# Shaping a nanobody against the immunity protein Imm1

A tryptophan on a helix of Imm1, a bacterial immunity protein, lays its broad ring alongside leucines, a methionine and a proline, with arginines nearby. This mix of greasy and charged surface is the site for a 120-residue nanobody. Nothing here has been tested in an assay: the structures and all effects on binding are model predictions.

Target sequence: MSQPWVILTRRYGGDTRSPSVAQLAEAVAELYHEILPGMTENDYAEHGAASLCHGFDDGPMYVLEVDRLREVTWEEWGDQDYEQELAPPRRMREVTEDQALRLWSWLAEGQIDRVRSLPWE

Starting nanobody: QVQLVESGGGLVQAGGSLRLSCAASGSIFEILLIGWYRQAPGKQREVVATSADEDFLFYADSVKGRFTISRDNDKNTVDLQMNNLKPEDTADYYCRAIYISRGGRREDYWGQGTQVTVSS

The two are predicted to dock like this:
């Protein structure tokens, strides 16, 4: 029986396994609000997204990428190596901070059917 | 065992307003998404506005600023307030719910529809 895992990868890298709601909220807030002294617009573009993965040891894997332009991408994979795309990536624009956190929270809890049911573009 | 009952359609002049209502009843454990879709003659059914939660709402670009969806979880209803109506809004409007039944199955139900006609 496959065991699920959840990994948050923040905009500057670094993986957090089984992230708490507080850790998810921090990651969204830094995407949407963080301005660091000395960073250029190009630096923000290079580090403009974070992702949450909910996967299973023998596949599949589900991914929500949130970026600082308030776009969210939903991905469904048949493996952990991004080799078997189960469906084309789908997008949602103008996603608020609270909505992004709610999407990640639903995915972290394994509510795949709920996330898939949303009106993706 | 689940029923979606629409009301509020009718004939209205351009610039006018209508309010559609949809009541969901039956053996529902959890509603995942509920909202309104429409289909004009000769066109494919399209999303108008949906709610994933009381404050997690989606609107088609063509209706943003004119239509407002609201959801009452206590009454299991979803309403669509339609303002500044245009002839292009003429369509059959359908309530749709995606939910988890008490048996744990994901269900996708459509109402019977209500006609909205906007005259010029």
């Amino acid at each position: 029986m496959s065991q699920p895992w959840v990994i948050l990868t923040r905009r500057y890298g670094g993986d957090t396994r089984s992230p708490s709601v507080a850790q998810l909220a921090e990651a969204v807030a830094e995407l949407y609000h963080e301005i660091l002294p000395g960073m250029t617009e190009n630096d923000y573009a290079e580090h403009g997204a974070a992702s949450l993965c909910h996967g299973f040891d023998d596949g599949p894997m589900y991914v929500l990428e949130v970026d600082r332009l308030r776009e969210v991408t939903w991905e469904e994979w048949g493996d952990q190596d991004y080799e078997q795309e189960l469906a084309p990536p789908r997008r949602m624009r103008e996603v608020t901070e609270d909505q992004a956190l709610r999407l990640w929270s639903w995915l972290a809890e394994g509510q795949i059917d709920r996330v898939r049911s949303l009106p993706w573009e | 065992q689940v029923q979606l009952v629409e009301s509020g359609g009718g004939l209205v002049q351009a610039g006018g307003s209508l309010r559609l209502s949809c009541a969901a009843s039956g053996s529902i454990f959890e509603i995942l998404l509920i909202g309104w879709y429409r289909q004009a003659p000769g066109k494919q059914r399209e999303v108008v506005a949906t709610s994933a939660d009381e404050d997690f709402l989606f609107y088609a670009d063509s209706v943003k600023g004119r239509f407002t969806i609201s959801r009452d979880n206590d009454k299991n209803t979803v309403d669509l307030q339609m303002n500044n109506l245009k002839p292009e809004d003429t369509a059959d409007y359908y309530c749709r719910a995606i939910y988890i039944s008490r048996g744990g199955r994901r269900e996708d139900y459509w109402g019977q529809g209500t006609q909205v006609t906007v005259s010029s």

Numbering runs sequentially along each chain and follows no antibody scheme. Each round changes the incumbent, the best design so far, and is judged against it.

## CDR2 and the CDR3 flank

Round 1 makes Phe58→Ile in the binder's CDR2, where the ring lies against the target's Met92, Leu118 and Pro119. The short version: likely better binding, so Ile58 enters the incumbent. It touches only Pro119, but the backbones of binder Ala52 and Leu57 gain hydrogen bonds to target Arg114 and Gln99, while binder Asp55 loses its salt bridge to Arg102. The smaller side chain may let the loop settle differently.

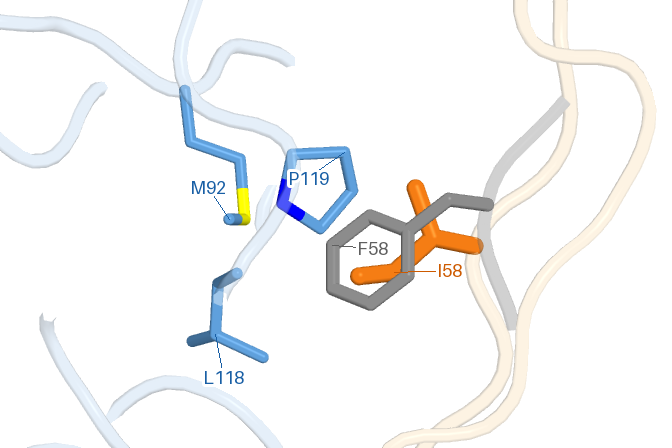
Phe58→Ile beside Met92, Leu118 and Pro119, with the old side chain gray, the new one orange and target residues blue. These views use one predicted model apiece and draw its polar contacts as dashes; a bond that most other predictions lack is treated as absent in the text.

Round 2 combines Ala52→Val with two CDR3 changes, Ile100→Ser and Arg106→Thr. Ala52 rests on the target's Trp106, and Ile100 has no steady partner. The binder's Arg106 leans on Asp113 and hydrogen-bonds to Ser117. Predicted affinity following these changes turns out lower. Val52 reaches Leu118 as well as Trp106, Thr106 only grazes Asp113, and Leu57 loses its backbone bond. Crowding at 52 and weaker contact at 106 are both plausible causes.

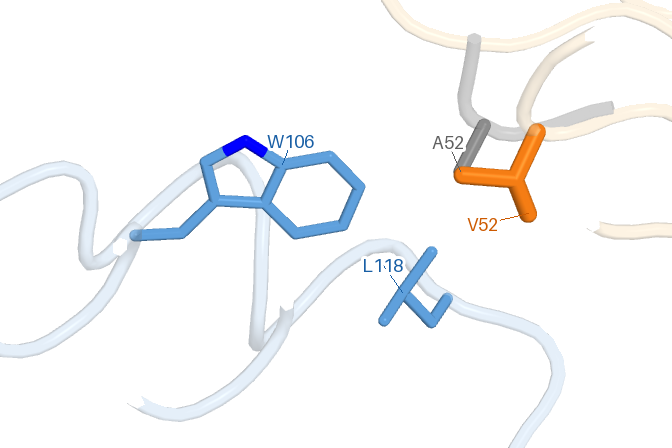
Ala52→Val beside the target's Trp106 and Leu118.

Round 3 tries Ile100→Ser alone, replacing a side chain with no lasting hold on the target. Once it is in the sequence, affinity is expected to be about the same, and the incumbent stays. Serine finds no partner either, which suggests that round 2's loss comes from the other changes.

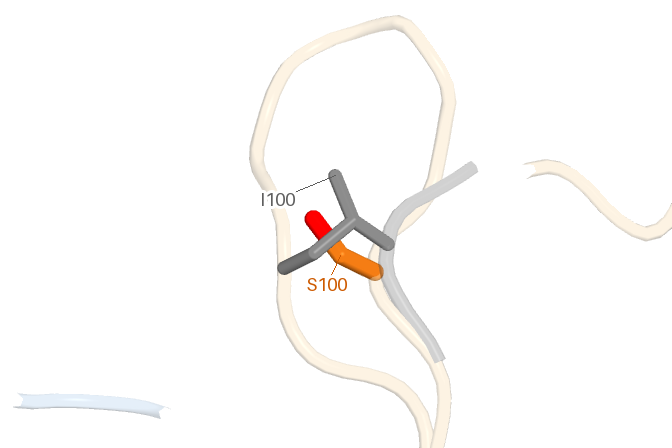
Ile100→Ser, with no target residue close enough to draw.

Round 4 pairs Ile58→Phe, at the Pro119 contact, with Ser101→Glu, at a CDR3 position lacking steady contact. The modeled complex suggests that the pair loosens binding. Phe58 regains Met92 and Leu118, while Glu101 engages nothing. Given round 1, the ring is the likelier cause: touching more residues need not mean fitting better.

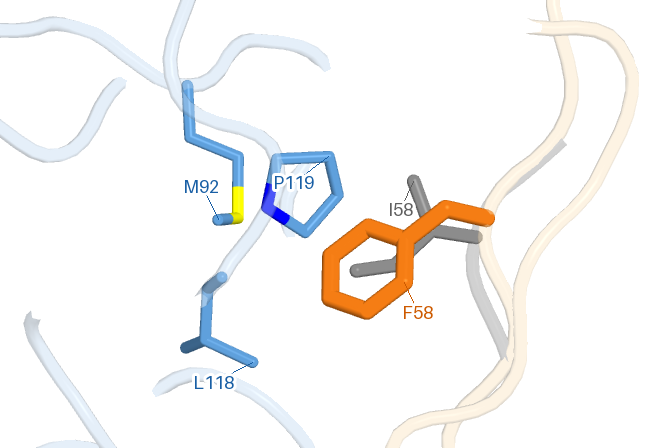
Ile58→Phe beside the target's Met92, Leu118 and Pro119.

## CDR1, CDR2 and the tryptophan's helix

Round 5 makes Leu33→Val in CDR1 and Phe56→Leu in CDR2. Leu33 touches the target's Pro119, and Phe56 nestles among Gln99, Arg102, Leu103 and Trp106. In brief, binding is likely worse. Val33 shifts to Ser117, and Leu56 keeps the ring's neighbors. Leucine may fill that space less well than a flat aromatic group, though the paired change leaves this uncertain.

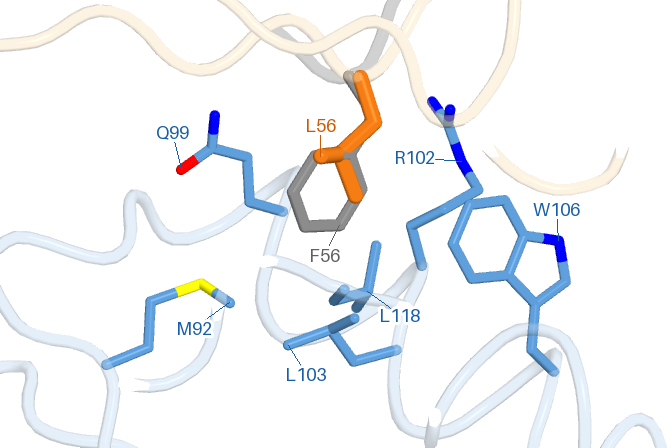
Phe56→Leu among target residues including Gln99, Arg102, Leu103 and Trp106.

Round 6 introduces Ala52→Lys, against the target's Trp106, and Ile58→Phe, against Pro119. Computed affinity comes out far lower. The model cannot place this variant with confidence, so there are no new contacts to read. A long, positive side chain plausibly suits neither the space by Trp106 nor the nearby arginines, and the ring at 58 may add to the trouble.

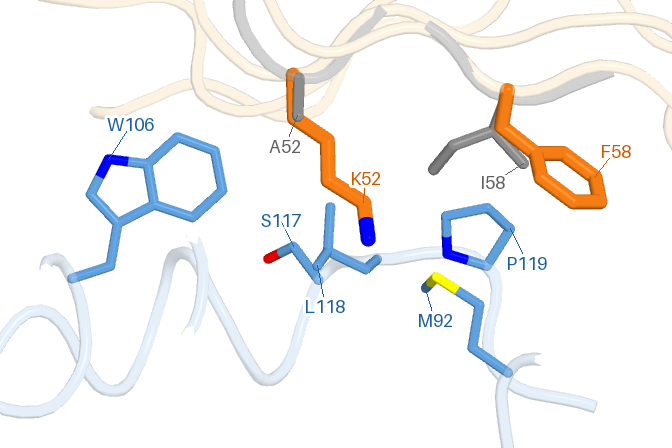
Ala52→Lys and Ile58→Phe laid onto the earlier design's pose, near target Met92, Trp106, Leu118 and Pro119.

Round 7 makes Thr50→Arg and Asp55→Ile, at CDR2 residues that only brush the target's Pro119 and Arg102, respectively. With both in place, affinity is predicted to fall steeply. Arg50 remains marginal, while Ile55 contacts target Asp98, Gln99 and Arg102. Meanwhile binder Ala52 leaves Trp106, Leu33 leaves Pro119 and Leu57 loses its backbone bond. The added bulk may unseat the loop, or the more positive charge may sit poorly near the target's arginines.

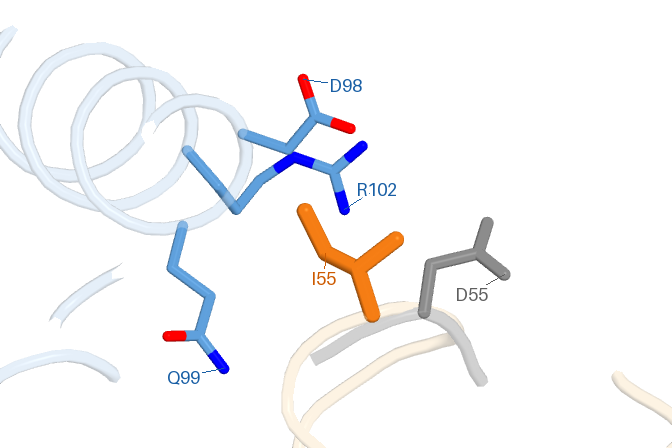
Asp55→Ile beside the target's Asp98, Gln99 and Arg102.

## CDR3 and the surface around Leu118 and Pro119

Round 8 isolates Ser101→Glu, where the serine has no regular contact. Modeling suggests essentially no change in binding, and the incumbent stands. The glutamate also stays free of the target, strengthening the case against Phe58 in round 4.

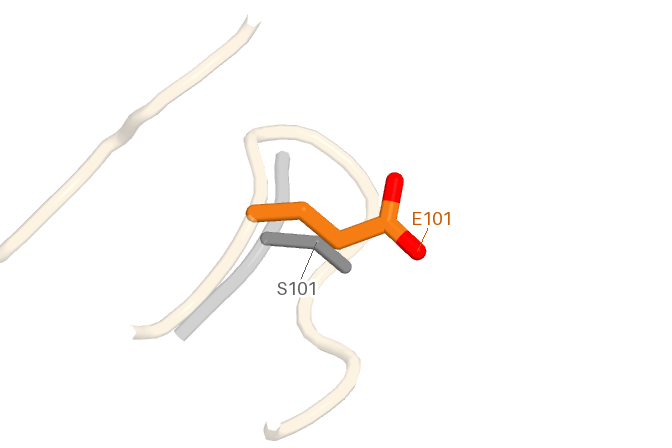
Ser101→Glu, with no target residue near enough to show.

Round 9 brings together Leu33→Val, Ile100→Ser and Arg106→Thr. Leu33 meets the target's Pro119, Ile100 is unengaged, and the binder's Arg106 contacts Asp113 and Ser117. The short version is likely better binding, and all three changes carry forward.

Val33 now sits on Leu118, and Thr106 hydrogen-bonds to Asp113. Binder Val47 and Thr50 close onto Pro119, and Leu32's backbone bonds to Arg114, although Glu30's salt bridge and Leu57's backbone bond disappear. Shorter side chains may allow a snugger seat. Each change has appeared in a losing combination, so none earns the credit alone.

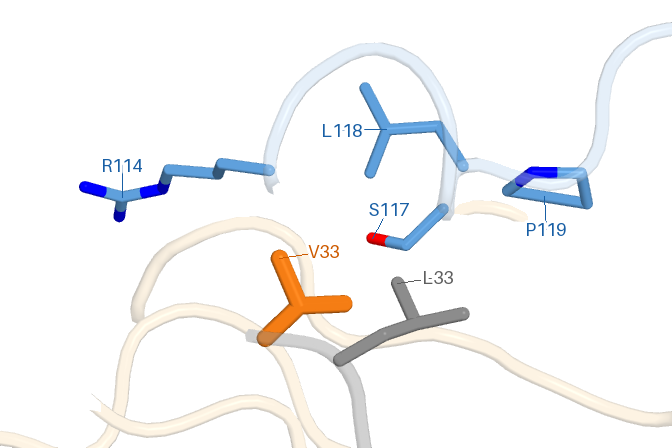
Leu33→Val near the target's Arg114, Ser117, Leu118 and Pro119.

Round 10 tests Ile58→Phe by itself in the new incumbent, whose isoleucine touches target Met92 and Pro119. Predicted affinity turns out lower. The ring has the same partners, so the contacts do not explain the loss, but the preference for isoleucine matches round 1.

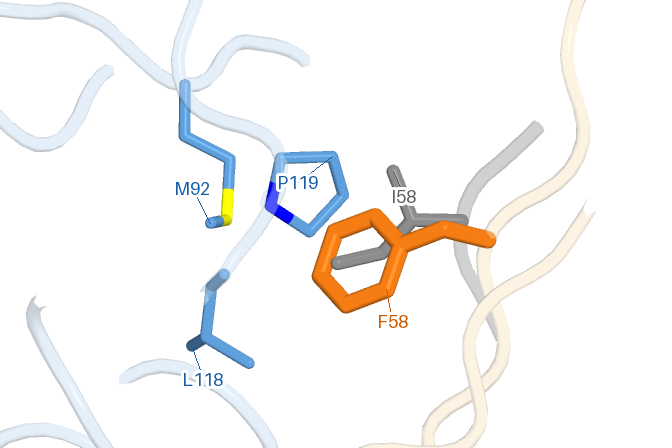
Ile58→Phe near the target's Met92, Leu118 and Pro119.

Round 11 makes Val33→Lys, at the contact with target Leu118, and Ile58→Tyr, at Met92 and Pro119. Once these are in the sequence, affinity is expected to be much lower. No reliable arrangement of the complex emerges. Lysine would bring charge onto a greasy patch near Arg114, and tyrosine restores aromatic bulk at 58; either could be responsible.

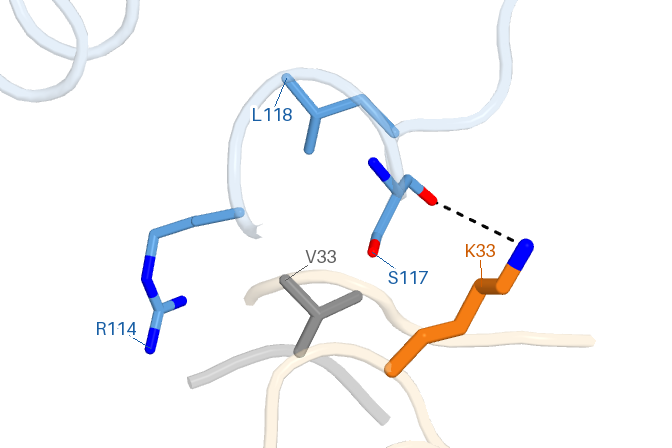
Val33→Lys near the target's Arg114, Ser117 and Leu118.

Round 12 joins Ile98→Pro with Ser101→Glu in CDR3. Ile98 rests on the target's Ser117, while Ser101 has no steady partner. The modeled complex suggests tighter binding, and both changes join the incumbent. Pro98 keeps Ser117, and the neighboring binder Tyr99 now lies against Asp113 and Arg114, though Leu32 loses its backbone bond. Glu101 remains unengaged and made little difference in round 8, so proline is the likelier contributor, perhaps by restricting the backbone so that the tyrosine faces the target.

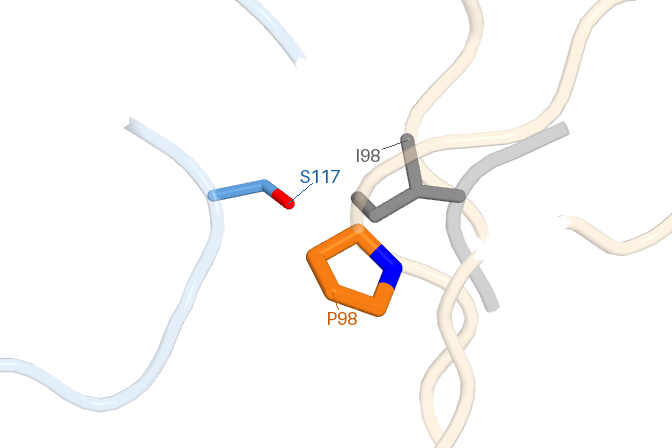
Ile98→Pro beside target Ser117, with the old binder laid onto the new pose.

## The contacts at Arg114 and Arg102

Round 13 makes Tyr99→Ile, replacing the ring that lies on the target's Asp113 and Arg114. The short answer: likely worse binding. Ile99 makes no steady contact. Binder Glu30 and Leu32 recover their bonds to Arg114, but Ala52 loses its own, along with its touch on Leu118. An aromatic face can lie along an arginine in a way isoleucine cannot, which may explain the preference.

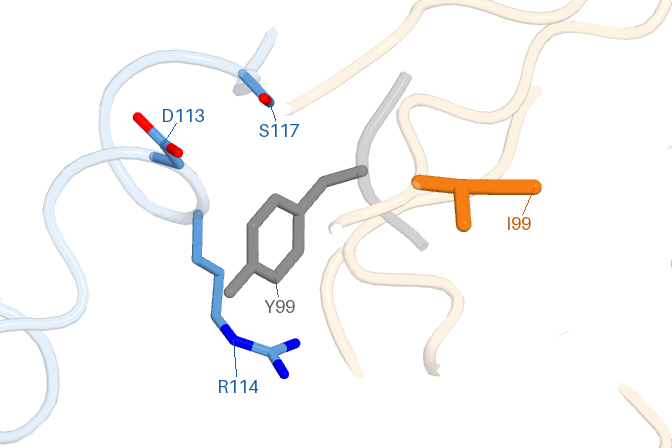
Tyr99→Ile near the target's Asp113, Arg114 and Ser117.

Round 14 combines Phe56→Val, Ile58→Gln and Pro98→Leu. Phe56 spans the target's Met92, Gln99, Arg102, Leu103 and Trp106; Ile58 meets Met92 and Pro119; Pro98 meets Ser117. Computed affinity ends up far lower, and the model finds no dependable docking position. Shrinking the ring, making 58 polar and freeing the CDR3 backbone could each contribute.

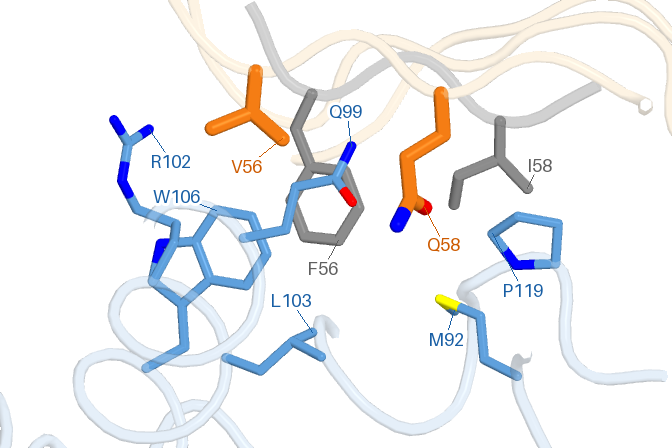
Phe56→Val and Ile58→Gln among target residues including Met92, Arg102, Trp106 and Pro119.

Round 15 makes Asp53→Glu and Asp55→Ala in CDR2. Asp53 forms a salt bridge with the target's Arg102 and rests on Trp106, while Asp55 skims Gln99 and Arg102. With these changes, affinity is predicted to be far lower. Glu53 preserves the aspartate's contacts, Ala55 holds none, and Ala52 slips off Leu118. Such modest differences hardly account for so large a drop; altered loop shape or the lost negative charge might.

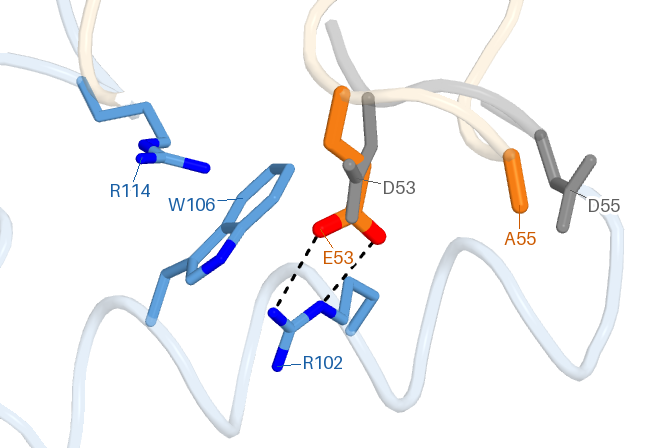
Asp53→Glu and Asp55→Ala near the target's Arg102, Trp106 and Arg114.

## What Imm1 wants from a binder

The round 12 design is the overall best, with a confidently modeled interface and predicted binding far better than the start. It carries Leu33→Val, Phe58→Ile, Ile98→Pro, Ile100→Ser, Ser101→Glu and Arg106→Thr.

Final nanobody: QVQLVESGGGLVQAGGSLRLSCAASGSIFEILVIGWYRQAPGKQREVVATSADEDFLIYADSVKGRFTISRDNDKNTVDLQMNNLKPEDTADYYCRAPYSERGGRTEDYWGQGTQVTVSS

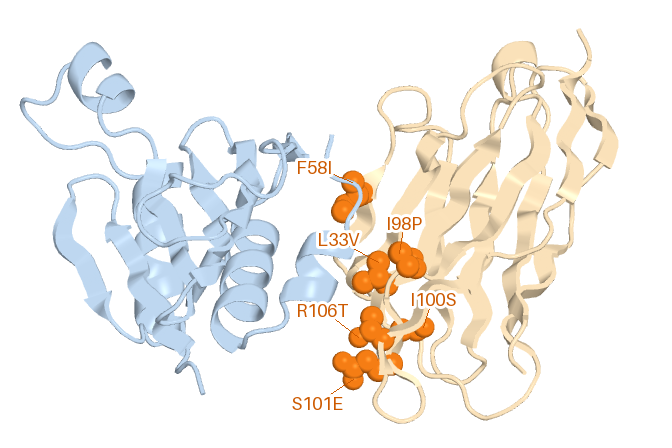
The final complex, with the target pale blue, the binder pale orange and side chains that differ from the start as orange spheres.

The predictions favor a CDR2 that covers the target's Trp106 and its neighbors with an aromatic Phe56, a small Ala52 and a short, acidic Asp53 paired with Arg102. The support for these choices comes from contacts and combined changes. Along the target's Met92, Leu118 and Pro119, compact side chains do well: Ile58 and Val33, joined by Val47 and Thr50.

In CDR3, the predictions favor Pro98 against the target's Ser117 and an aromatic Tyr99 against Asp113 and Arg114. Binder positions 100 and 101 tolerate the polar replacements tried. The framework's Asp61 and Lys64 form salt bridges with target Arg93 and Glu94, though neither is varied here.

The clearest things to avoid are phenylalanine at binder position 58 and isoleucine at 99. Combinations that put lysine or arginine at 33, 50 or 52, shrink Phe56, or remove Asp55 are also predicted to bind less well.